The target is a bacterial protein with a lipocalin-like domain, and the sequence here may cover just one domain of it. Its site combines a patch of β-strands with the neighbouring loops, and the binder is an antibody Fv. All structures and changes in binding described here come from computation, and none has been measured.

Target sequence: MADKLEQSMVGTWTKSTSAACADKYPATLTFSTGTYRGMRGEGQGMVWWDAGIYRLEDSNTLVVGTATDELVTYRISLKADRFEFTDSEGCVVTYRRA

Starting Fv: VH: QVQLQESGPGLVKPSETLSLTCTVSGFSITNYTVHWVRQAPGKGLEWLGVIFYNGFAIYNTPFTSRLTISVDTSKNQFSLKLSSVTAADTAVYYCARLDSRAFDHWGQGTLVTVSS VL: EIVLTQSPDFQSVTPKEKVTITCRASQSVGSYLHWYQQKPDQSPKLLIKHASTLQSGIPSRFSGSGSGTDFTLTINSLEAEDAATYYCQQGVKSWITFGQGTKLEIK

This is the structural model for those sequences.
Amino acid sequence: MADKLEQSMVGTWTKSTSAACADKYPATLTFSTGTYRGMRGEGQGMVWWDAGIYRLEDSNTLVVGTATDELVTYRISLKADRFEFTDSEGCVVTYRRA
Amino acid sequence: QVQLQESGPGLVKPSETLSLTCTVSGFSITNYTVHWVRQAPGKGLEWLGVIFYNGFAIYNTPFTSRLTISVDTSKNQFSLKLSSVTAADTAVYYCARLDSRAFDHWGQGTLVTVSS
Amino acid sequence: EIVLTQSPDFQSVTPKEKVTITCRASQSVGSYLHWYQQKPDQSPKLLIKHASTLQSGIPSRFSGSGSGTDFTLTINSLEAEDAATYYCQQGVKSWITFGQGTKLEIK
Repeated sequence: MADKLEQSMVGTWTKSTSAACADKYPATLTFSTGTYRGMRGEGQGMVWWDAGIYRLEDSNTLVVGTATDELVTYRISLKADRFEFTDSEGCVVTYRRA
Repeated sequence: QVQLQESGPGLVKPSETLSLTCTVSGFSITNYTVHWVRQAPGKGLEWLGVIFYNGFAIYNTPFTSRLTISVDTSKNQFSLKLSSVTAADTAVYYCARLDSRAFDHWGQGTLVTVSS
Repeated sequence: EIVLTQSPDFQSVTPKEKVTITCRASQSVGSYLHWYQQKPDQSPKLLIKHASTLQSGIPSRFSGSGSGTDFTLTINSLEAEDAATYYCQQGVKSWITFGQGTKLEIK
């Protein structure tokens, strides 16, 4: 179950949210099995998710870890071509498959 | 009662592989990262790399060709292997837990001497 | 890579004096700069995290300040037991770096 769910995340995703509160999230996310890399967009500053691990505890619960912080849990909406989450500050962030 | 403890041989011959183990207790390895840091005698601290509980590791650039960090989750153990060692690899090796971007707990350290 | 440069490398100090150690980052690290004390033959001990947050059990004579690229560790009334090497550390990306260290000795 978890392996099939993580396969639905695998691939490259582009951030489609332009709100200022989302600037800390990378323009591009690439998920592999259990790991990710984040890439800055042109002109984007430092981002929080540059590399690390992830797991989906279910289709609505994403846990993200980076080397320089503890793991954080997000409530998400995951579809075949997009996923969306709201962070602890209320920022709504959407990624779409590249 | 967070504890980290390094162990391994204190003497390694040049060109061989340095191998260390860090055993941890008092915290869930699924919520924290464990790092390896070394310190040559009389020198500063040098970050080697980090390991997550799922086996993903990130290595400091100078070590990418020689360093392997791994985890055995059933034993709460993290391992370090550094291949092709020279006298420059003589150091105290620490494992440390990162919490809120800082190393809040360190092992006692283990001295590894590279000598013929 | 973010390089941390500490100053001074070494300082001989008198008890009761105020001591200031600086750490300069080659790129902004926001407030995510941390300070450690290391006595001879001991593991590093976390003193201050996030630039200014004093850790539990650390004497109040220690304080930290700064943001961005310029940070300061202050010991307001030095005690003999404060003779040690002090390191700054950052980890705002997937990389961790330490300053080269500042050694304090008692005159």

Numbering runs sequentially along each chain and follows no antibody scheme. At the start, heavy-chain CDR-H2 lays aromatic side chains over the strand surface around target Gly52 and Ile53. Both CDR3 loops meet the target loop that carries Ala67, Thr68 and the acidic pair Asp69 and Glu70. Light-chain CDR-L3 also reaches target Met46 and Asp50.

## Mutant 1: heavy-chain Leu98

With heavy-chain p.Leu98Ala in CDR-H3, computed binding goes down. The leucine rests against target Thr68, and with only a methyl group in its place the model finds no reliable pose. Lost packing may matter in this otherwise unchanged loop. The starting design remains the running best.

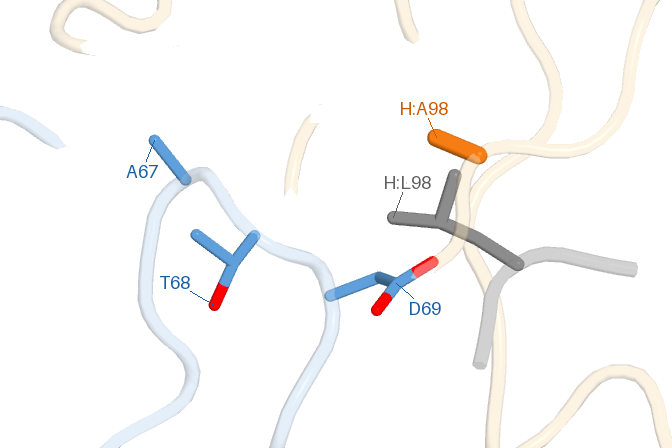
Heavy-chain p.Leu98Ala beside target Ala67, Thr68 and Asp69, with the old side chain gray, the new one orange and target residues blue. The close-ups each come from a single predicted structure, whose polar contacts are dashed; the text counts only contacts that most of the models share.

## Mutant 2: charges in the heavy-chain loops

Heavy-chain p.Thr33Glu, p.Asp99Glu and p.Ser100Lys together are inferior by the score. In CDR-H1, Thr33 grazes target Thr66 and Ala67. In CDR-H3, Asp99 lies near target Glu70, to which the backbone of Ser100 hydrogen-bonds. The mutant cannot be placed confidently. Adding one acid and lengthening another near an acidic loop may be costly, but the three effects are inseparable.

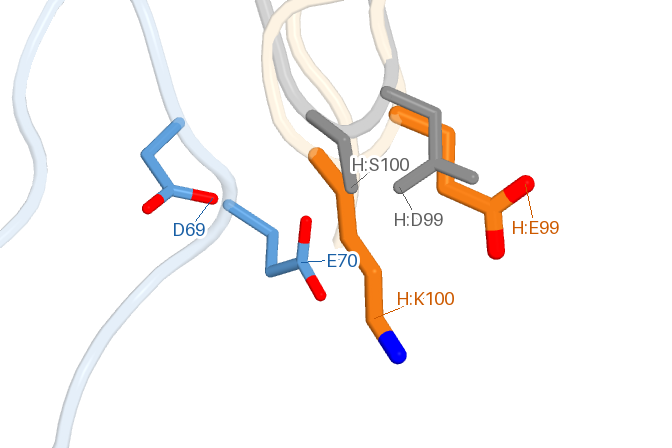
Heavy-chain p.Ser100Lys and p.Asp99Glu with target Asp69 and Glu70.

## Mutant 3: heavy-chain Tyr53 and Arg101

Carrying heavy-chain p.Tyr53Asn and p.Arg101Tyr, the Fv is less likely to bind, by the model. Tyr53 lies against target Ile53 and hydrogen-bonds to target Arg55, while Arg101 makes a hydrogen bond to target Thr68 and a salt bridge to target Asp69. No dependable pose emerges. Asparagine's shorter reach or the lost positive charge could each be responsible.

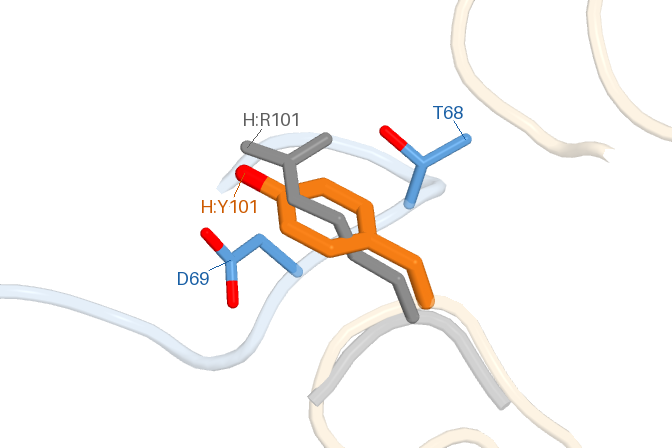
Heavy-chain p.Arg101Tyr, overlaid on the earlier design's pose, with target Thr68 and Asp69.

## Mutant 4: heavy-chain Phe52 and Leu98

Computed binding falls with heavy-chain p.Phe52Tyr and p.Leu98Ser. Phe52, in CDR-H2, covers target Gly52, Ile53 and the stretch from Gly65 to Ala67, and Leu98 meets target Thr68. Both substitutions bring a hydroxyl into a packed region, where it might lack a partner, though the mutant's pose is too uncertain to confirm this.

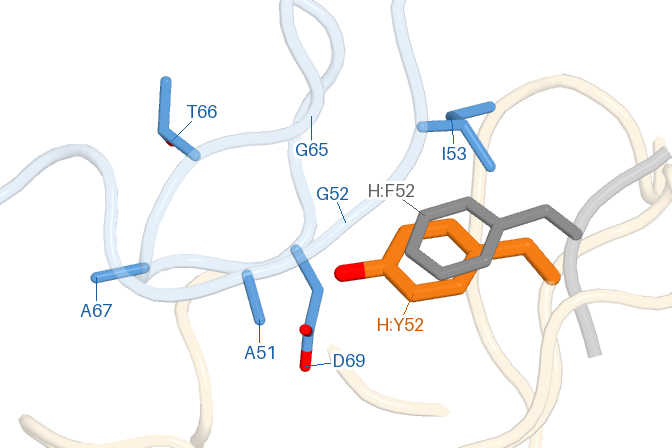
Heavy-chain p.Phe52Tyr among target Gly52, Ile53, Gly65, Thr66 and Ala67.

## Mutant 5: CDR-L1 and CDR-L3

Light-chain p.Gly30Leu, p.Val92Ile and p.Lys93Gly leave computed binding about level and are not kept. Position 30 has no stable contact before or after. Isoleucine meets target Met46 as valine does, and glycine preserves the hydrogen bond from position 93 to target Thr68, which uses the backbone and needs no lysine side chain.

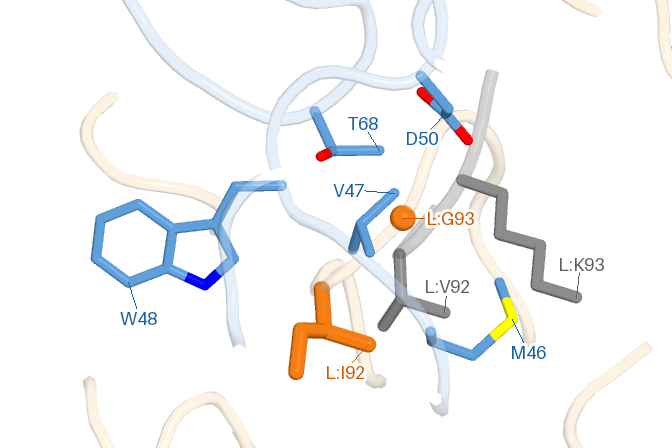
Light-chain p.Lys93Gly and p.Val92Ile near target Met46, Asp50 and Thr68.

## Mutant 6: around target Ala67 and Thr68

The combination of heavy-chain p.Val50Asp and p.Arg101Ala with light-chain p.Ile96Phe is inferior by the score. Heavy-chain Val50 and light-chain Ile96 supply nonpolar contacts to target Ala67 and Thr68 respectively, and the arginine pairs with target Asp69. The model settles on no pose. A buried carboxylate, a missing salt bridge and a crowded ring are all plausible causes.

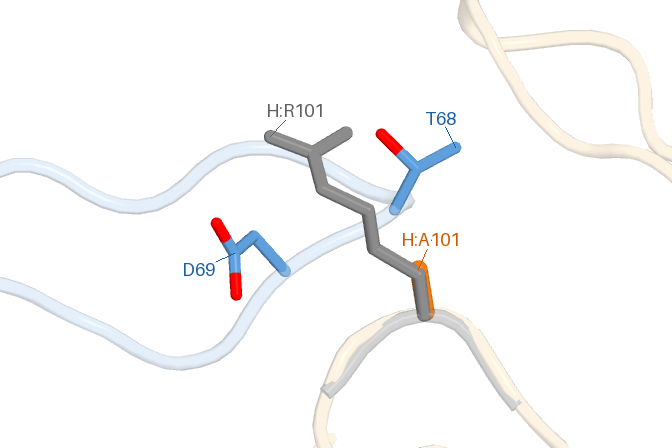
Heavy-chain p.Arg101Ala, overlaid on the earlier design's pose, with target Thr68 and Asp69.

## Mutant 7: heavy-chain Leu98 and Ala102

With heavy-chain p.Leu98Ala and p.Ala102Gly, computed binding goes up, and this becomes the running best. Ala98 still contacts target Thr68, which Gly102 now brushes. In CDR-H1, Tyr32 gains packing against target Glu70, and Thr33 settles on target Ala67 and hydrogen-bonds to its backbone. Heavy-chain Phe52 loses target Gly65, and the backbone bonds from heavy-chain Ser100 to target Glu70 and light-chain Lys93 to target Thr68 disappear.

Since p.Leu98Ala alone is unfavorable, the glycine makes the difference in this pairing, perhaps by letting CDR-H3 relax around the smaller side chain. Its effect on its own is untested.

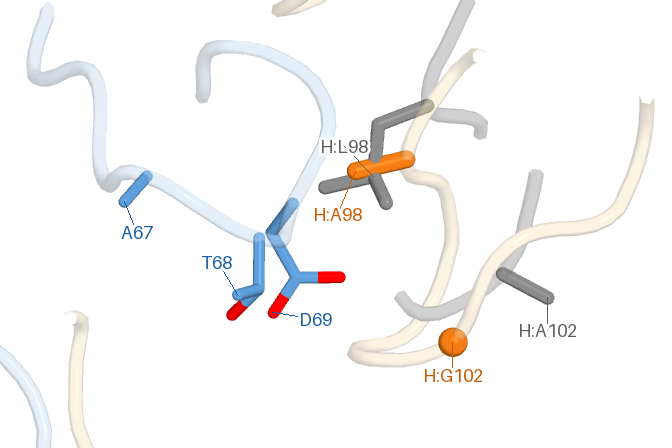
Heavy-chain p.Leu98Ala and p.Ala102Gly beside target Ala67, Thr68 and Asp69.

## Mutant 8: heavy-chain Phe52 and Ser100

Heavy-chain p.Phe52Met and p.Ser100Asn make the Fv far less likely to bind, by the model. In the running best, Phe52 spans target Gly52, Ile53, Thr66 and Ala67, and the Ser100 backbone bonds to target Asp69. No convincing pose remains. Asparagine could in principle keep a backbone bond, so suspicion falls on trading a flat ring for a flexible chain.

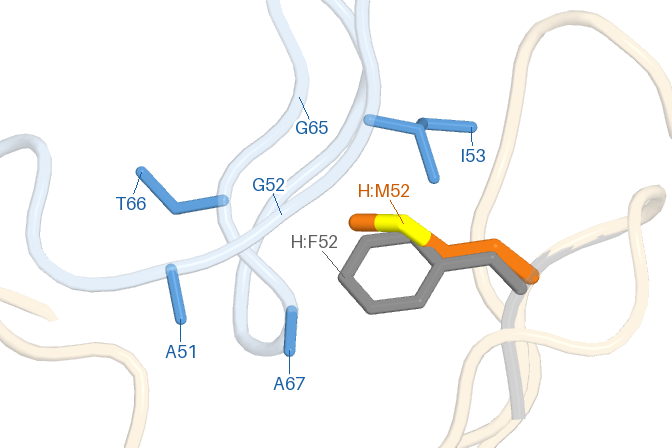
Heavy-chain p.Phe52Met with target Gly52, Ile53, Thr66 and Ala67.

## Mutant 9: heavy-chain Phe52

On its own, heavy-chain p.Phe52Ser sends computed binding sharply down. The ring's broad contact is removed, and the Fv has no trustworthy placement. Target Gly52 has no side chain, so it probably offers a flat stretch of backbone that phenylalanine can cover and a small polar residue cannot.

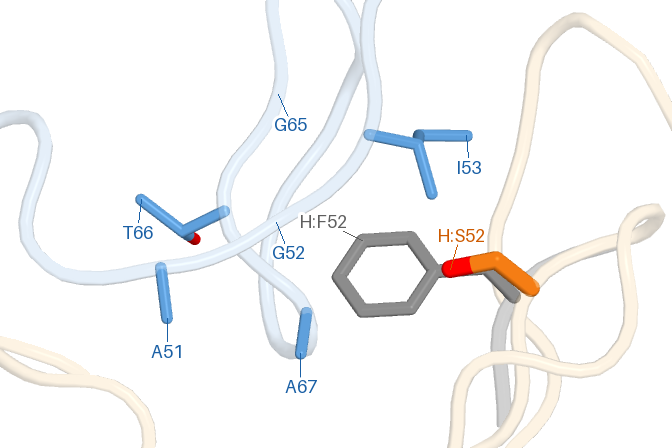
Heavy-chain p.Phe52Ser facing target Gly52, Ile53, Thr66 and Ala67.

## Mutant 10: heavy-chain Asn31 and Ser100

By the score, heavy-chain p.Asn31Asp with p.Ser100Lys roughly ties the running best, which stays in place. Position 31 remains on the fringe, by target Glu70 and Leu71. Lysine exchanges serine's backbone bond to target Asp69 for a salt bridge to target Glu70. That may be an even trade, or the new aspartate may offset a gain.

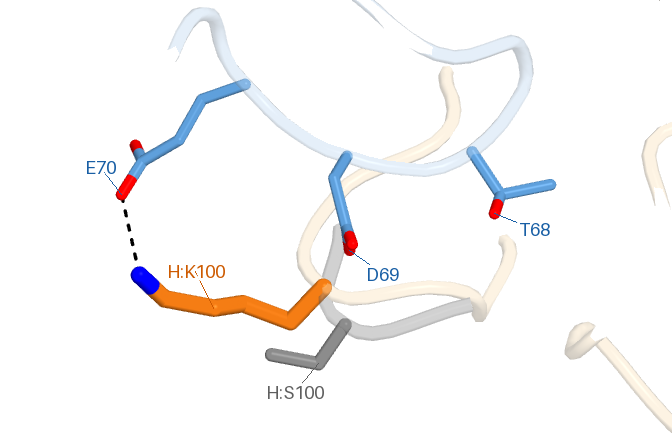
Heavy-chain p.Ser100Lys with target Thr68, Asp69 and Glu70.

## Mutant 11: light-chain Tyr32

Light-chain p.Tyr32Arg, in CDR-L1, is inferior by the score. The tyrosine only skims target Trp48, yet the mutant lacks a reliable pose. So light a contact does not really explain the result, although the ring may help organize the neighbouring loops.

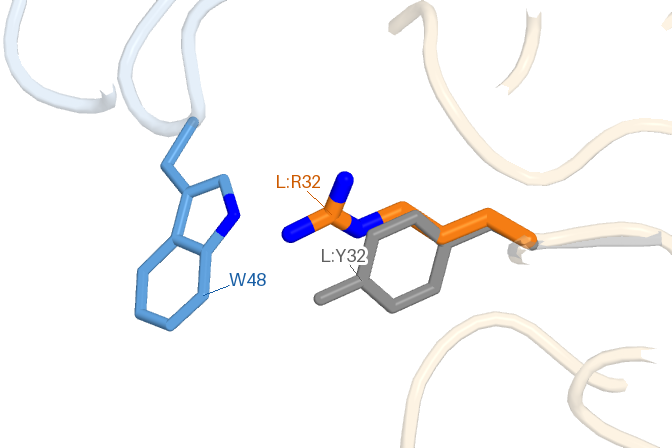
Light-chain p.Tyr32Arg, overlaid on the earlier design's pose, beside target Trp48.

## Mutant 12: light-chain Val92

Light-chain p.Val92Ile makes the Fv more likely to bind, by the model, and joins the running best. This CDR-L3 side chain stays against target Met46, and light-chain Trp95 gains contact with target Ala51. The extra carbon may fit the methionine more snugly. The same substitution brings no net gain in mutant 5, so its benefit seems to depend on the surrounding sequence.

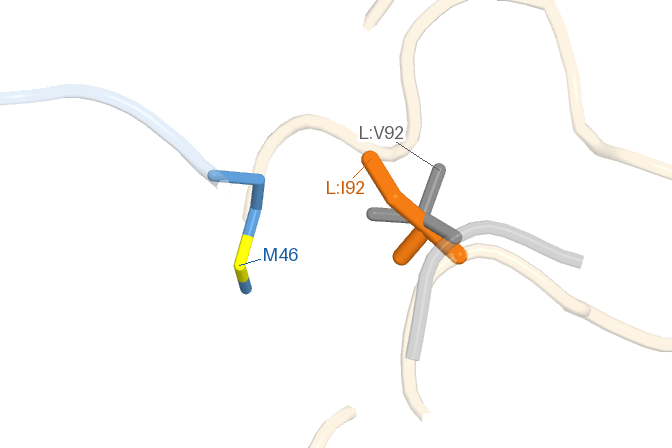
Light-chain p.Val92Ile next to target Met46.

## Mutant 13: CDR-H2 and the light-chain loops

Heavy-chain p.Asn54Tyr with light-chain p.Ser28Ile and p.Ser94Gln is far inferior by the score. Heavy-chain Asn54 touches target Ile53, and light-chain Ser28 just reaches target Met46. Light-chain Ser94 hydrogen-bonds to target Asp50 through both backbone and side chain, and also to the backbone of target Ala51. Glutamine may be too long for that network, but all three replacements are bulkier, and without a firm pose none can be singled out.

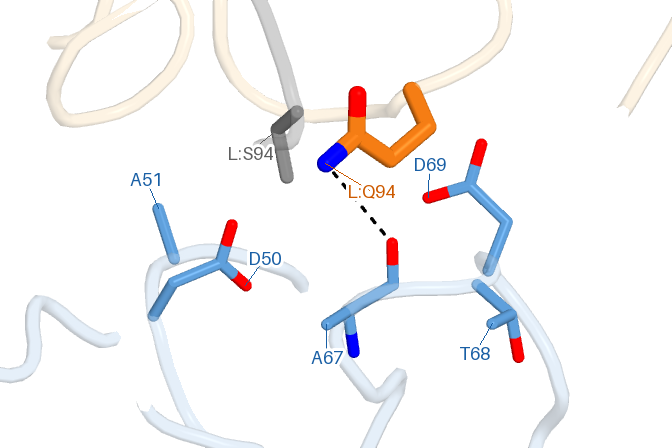
Light-chain p.Ser94Gln near target Asp50, Ala51 and Thr68.

## Mutant 14: heavy-chain Phe56

Computed binding drops steeply with heavy-chain p.Phe56Thr. This CDR-H2 ring lies across target Thr35, Gly52 and Ile53, sharing the strand surface with heavy-chain Phe52. The mutant cannot be positioned with confidence, presumably because threonine is too small and polar to cover that patch.

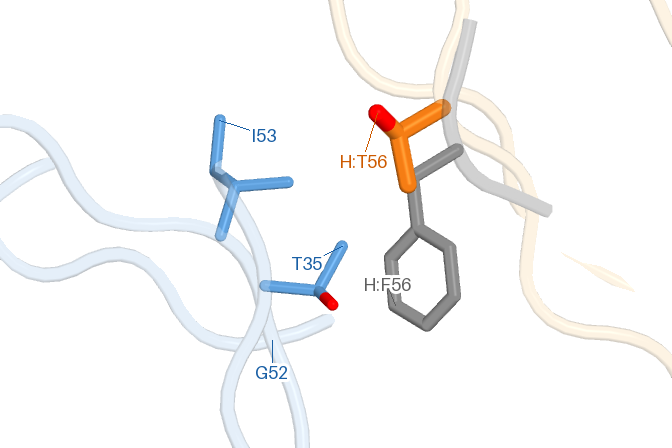
Heavy-chain p.Phe56Thr with target Thr35, Gly52 and Ile53.

## Mutant 15: both CDR3 loops

Heavy-chain p.Asp104Ala with light-chain p.Lys93Gly and p.Trp95Gln is far superior by the score, and all three enter the running best. Heavy-chain position 104 has no steady contact in either form. Light-chain position 93 gives up target Met46 for glancing contacts with target Val47, Asp50, Ala67 and Thr68, and position 95 lets go of target Ala51.

The gains lie elsewhere, in the heavy chain. Asn31 forms a backbone-to-backbone hydrogen bond with target Leu71, Phe52 recovers target Gly65, and Arg101 leans on target Trp48. Heavy-chain Asp99 is no longer close to the like charge of target Glu70, although heavy-chain Tyr32 loses a hydrogen bond to that glutamate. Trimming these side chains may let the whole Fv seat better. No single substitution can take the credit, and p.Lys93Gly is also part of the neutral mutant 5.

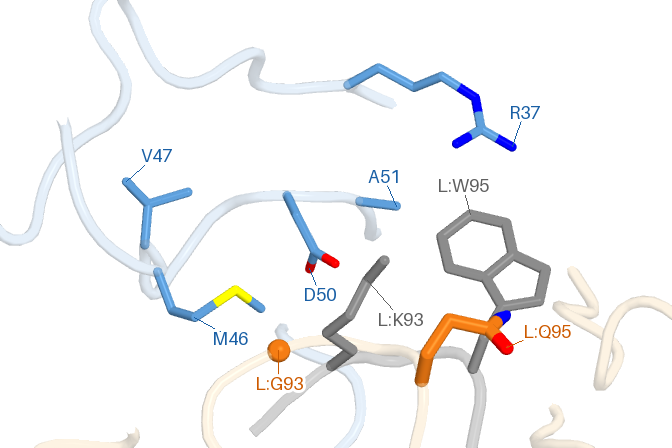
Light-chain p.Lys93Gly and p.Trp95Gln with target Met46, Val47, Asp50 and Ala51.

## Mutant 16: across the heavy-chain CDRs

With heavy-chain p.Thr33Ser, p.Phe52Ile and p.Ser100Met, the model finds binding much less likely. Thr33 holds target Ala67 by packing and a hydrogen bond, Phe52 covers the adjoining strands, and the Ser100 backbone bonds to target Asp69. The new pose is unresolved. Losing the ring is a reasonable explanation, given mutant 9, though the other substitutions may contribute.

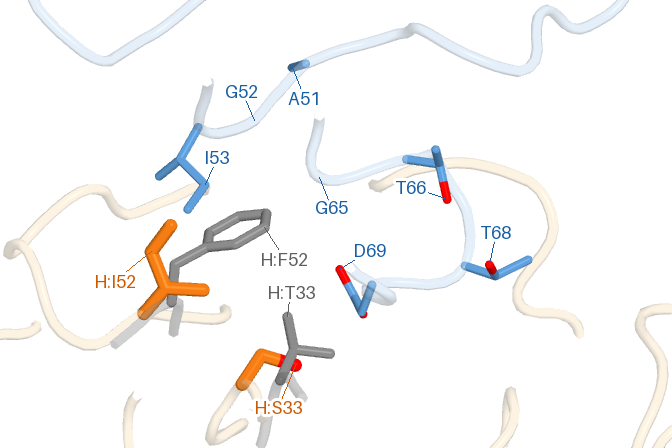
Heavy-chain p.Phe52Ile and p.Thr33Ser near target Gly52, Ile53, Gly65 and Thr66.

## Mutant 17: light-chain Gly91

Light-chain p.Gly91Glu, in CDR-L3, lowers computed binding. Glycine bonds to target Thr68 through its backbone, whereas glutamate touches and hydrogen-bonds to it with its side chain, and the pose shifts. Heavy-chain Tyr32 and Thr33 pick up target Asp69 but lose their packing against target Glu70 and Ala67, and heavy-chain Asn31 loses its bond to target Leu71. Making room for the side chain appears to cost more than its contacts return.

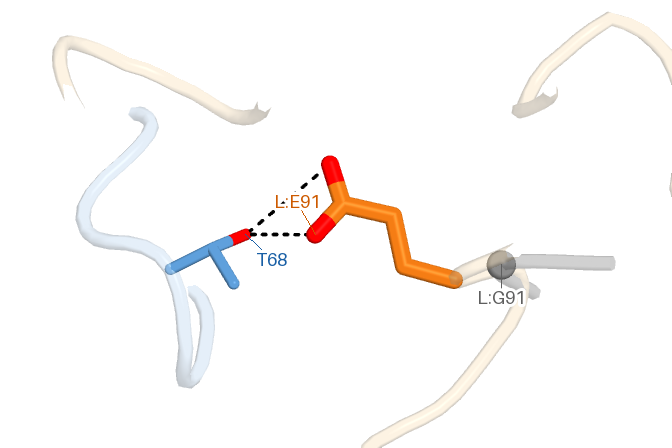
Light-chain p.Gly91Glu beside target Thr68.

## Mutant 18: heavy-chain Arg101

Taken alone, heavy-chain p.Arg101Ala is inferior by the score. Arginine lies against target Trp48 and Thr68, shares a backbone hydrogen bond with the latter, and forms a salt bridge to target Asp69. Alanine keeps only a faint touch on target Thr68. Light-chain Gln27 gains target Met46, but heavy-chain Asn31, Tyr53 and Asn54 lose their respective contacts with target Leu71, Arg55 and Ile53. The arginine's length and charge therefore seem to steady the wider interface.

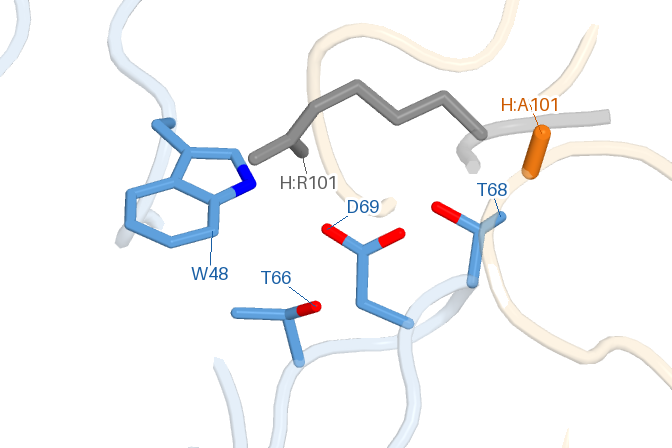
Heavy-chain p.Arg101Ala with target Trp48, Thr66, Thr68 and Asp69.

## The resulting design

Mutant 15 is the best overall, with computed binding far above that of the start and an interface predicted with moderate confidence. It carries heavy-chain p.Leu98Ala, p.Ala102Gly and p.Asp104Ala, and light-chain p.Val92Ile, p.Lys93Gly and p.Trp95Gln.

Final Fv: VH: QVQLQESGPGLVKPSETLSLTCTVSGFSITNYTVHWVRQAPGKGLEWLGVIFYNGFAIYNTPFTSRLTISVDTSKNQFSLKLSSVTAADTAVYYCARADSRGFAHWGQGTLVTVSS VL: EIVLTQSPDFQSVTPKEKVTITCRASQSVGSYLHWYQQKPDQSPKLLIKHASTLQSGIPSRFSGSGSGTDFTLTINSLEAEDAATYYCQQGIGSQITFGQGTKLEIK

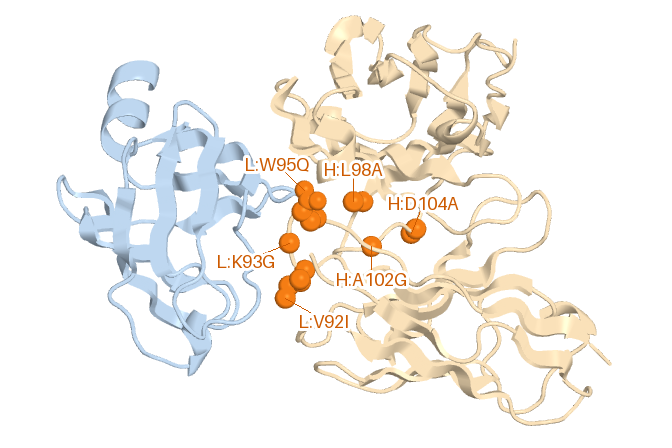
The whole final complex, with the target pale blue, the binder pale orange and side chains that differ from the start as orange spheres.

## What this target wants

Over the strands around target Gly52 and Ile53, the predictions favor phenylalanine at heavy-chain positions 52 and 56, with heavy-chain Tyr53 alongside reaching target Arg55. At target Thr68 and Asp69, they favor the long, positive heavy-chain Arg101 with small residues nearby: heavy-chain Ala98 paired with Gly102, and light-chain Gly91. Heavy-chain Thr33 and His35 hydrogen-bond to the backbone of target Ala67 in the same loop.

On the light-chain side, the preferred design sets a nonpolar Ile92 against target Met46, keeps an aromatic Tyr32 by target Trp48, and offers target Asp50 the short, polar Ser94. Light-chain Gly93 and Gln95 with heavy-chain Ala104 are favored as a set, despite making little direct contact.

The predictions argue against replacing either CDR-H2 phenylalanine, removing heavy-chain Arg101, shortening heavy-chain Leu98 without the accompanying glycine, or putting a long charged side chain at light-chain position 32 or 91. They also caution against assuming that a new salt bridge or hydrogen bond is a gain when it displaces existing contacts.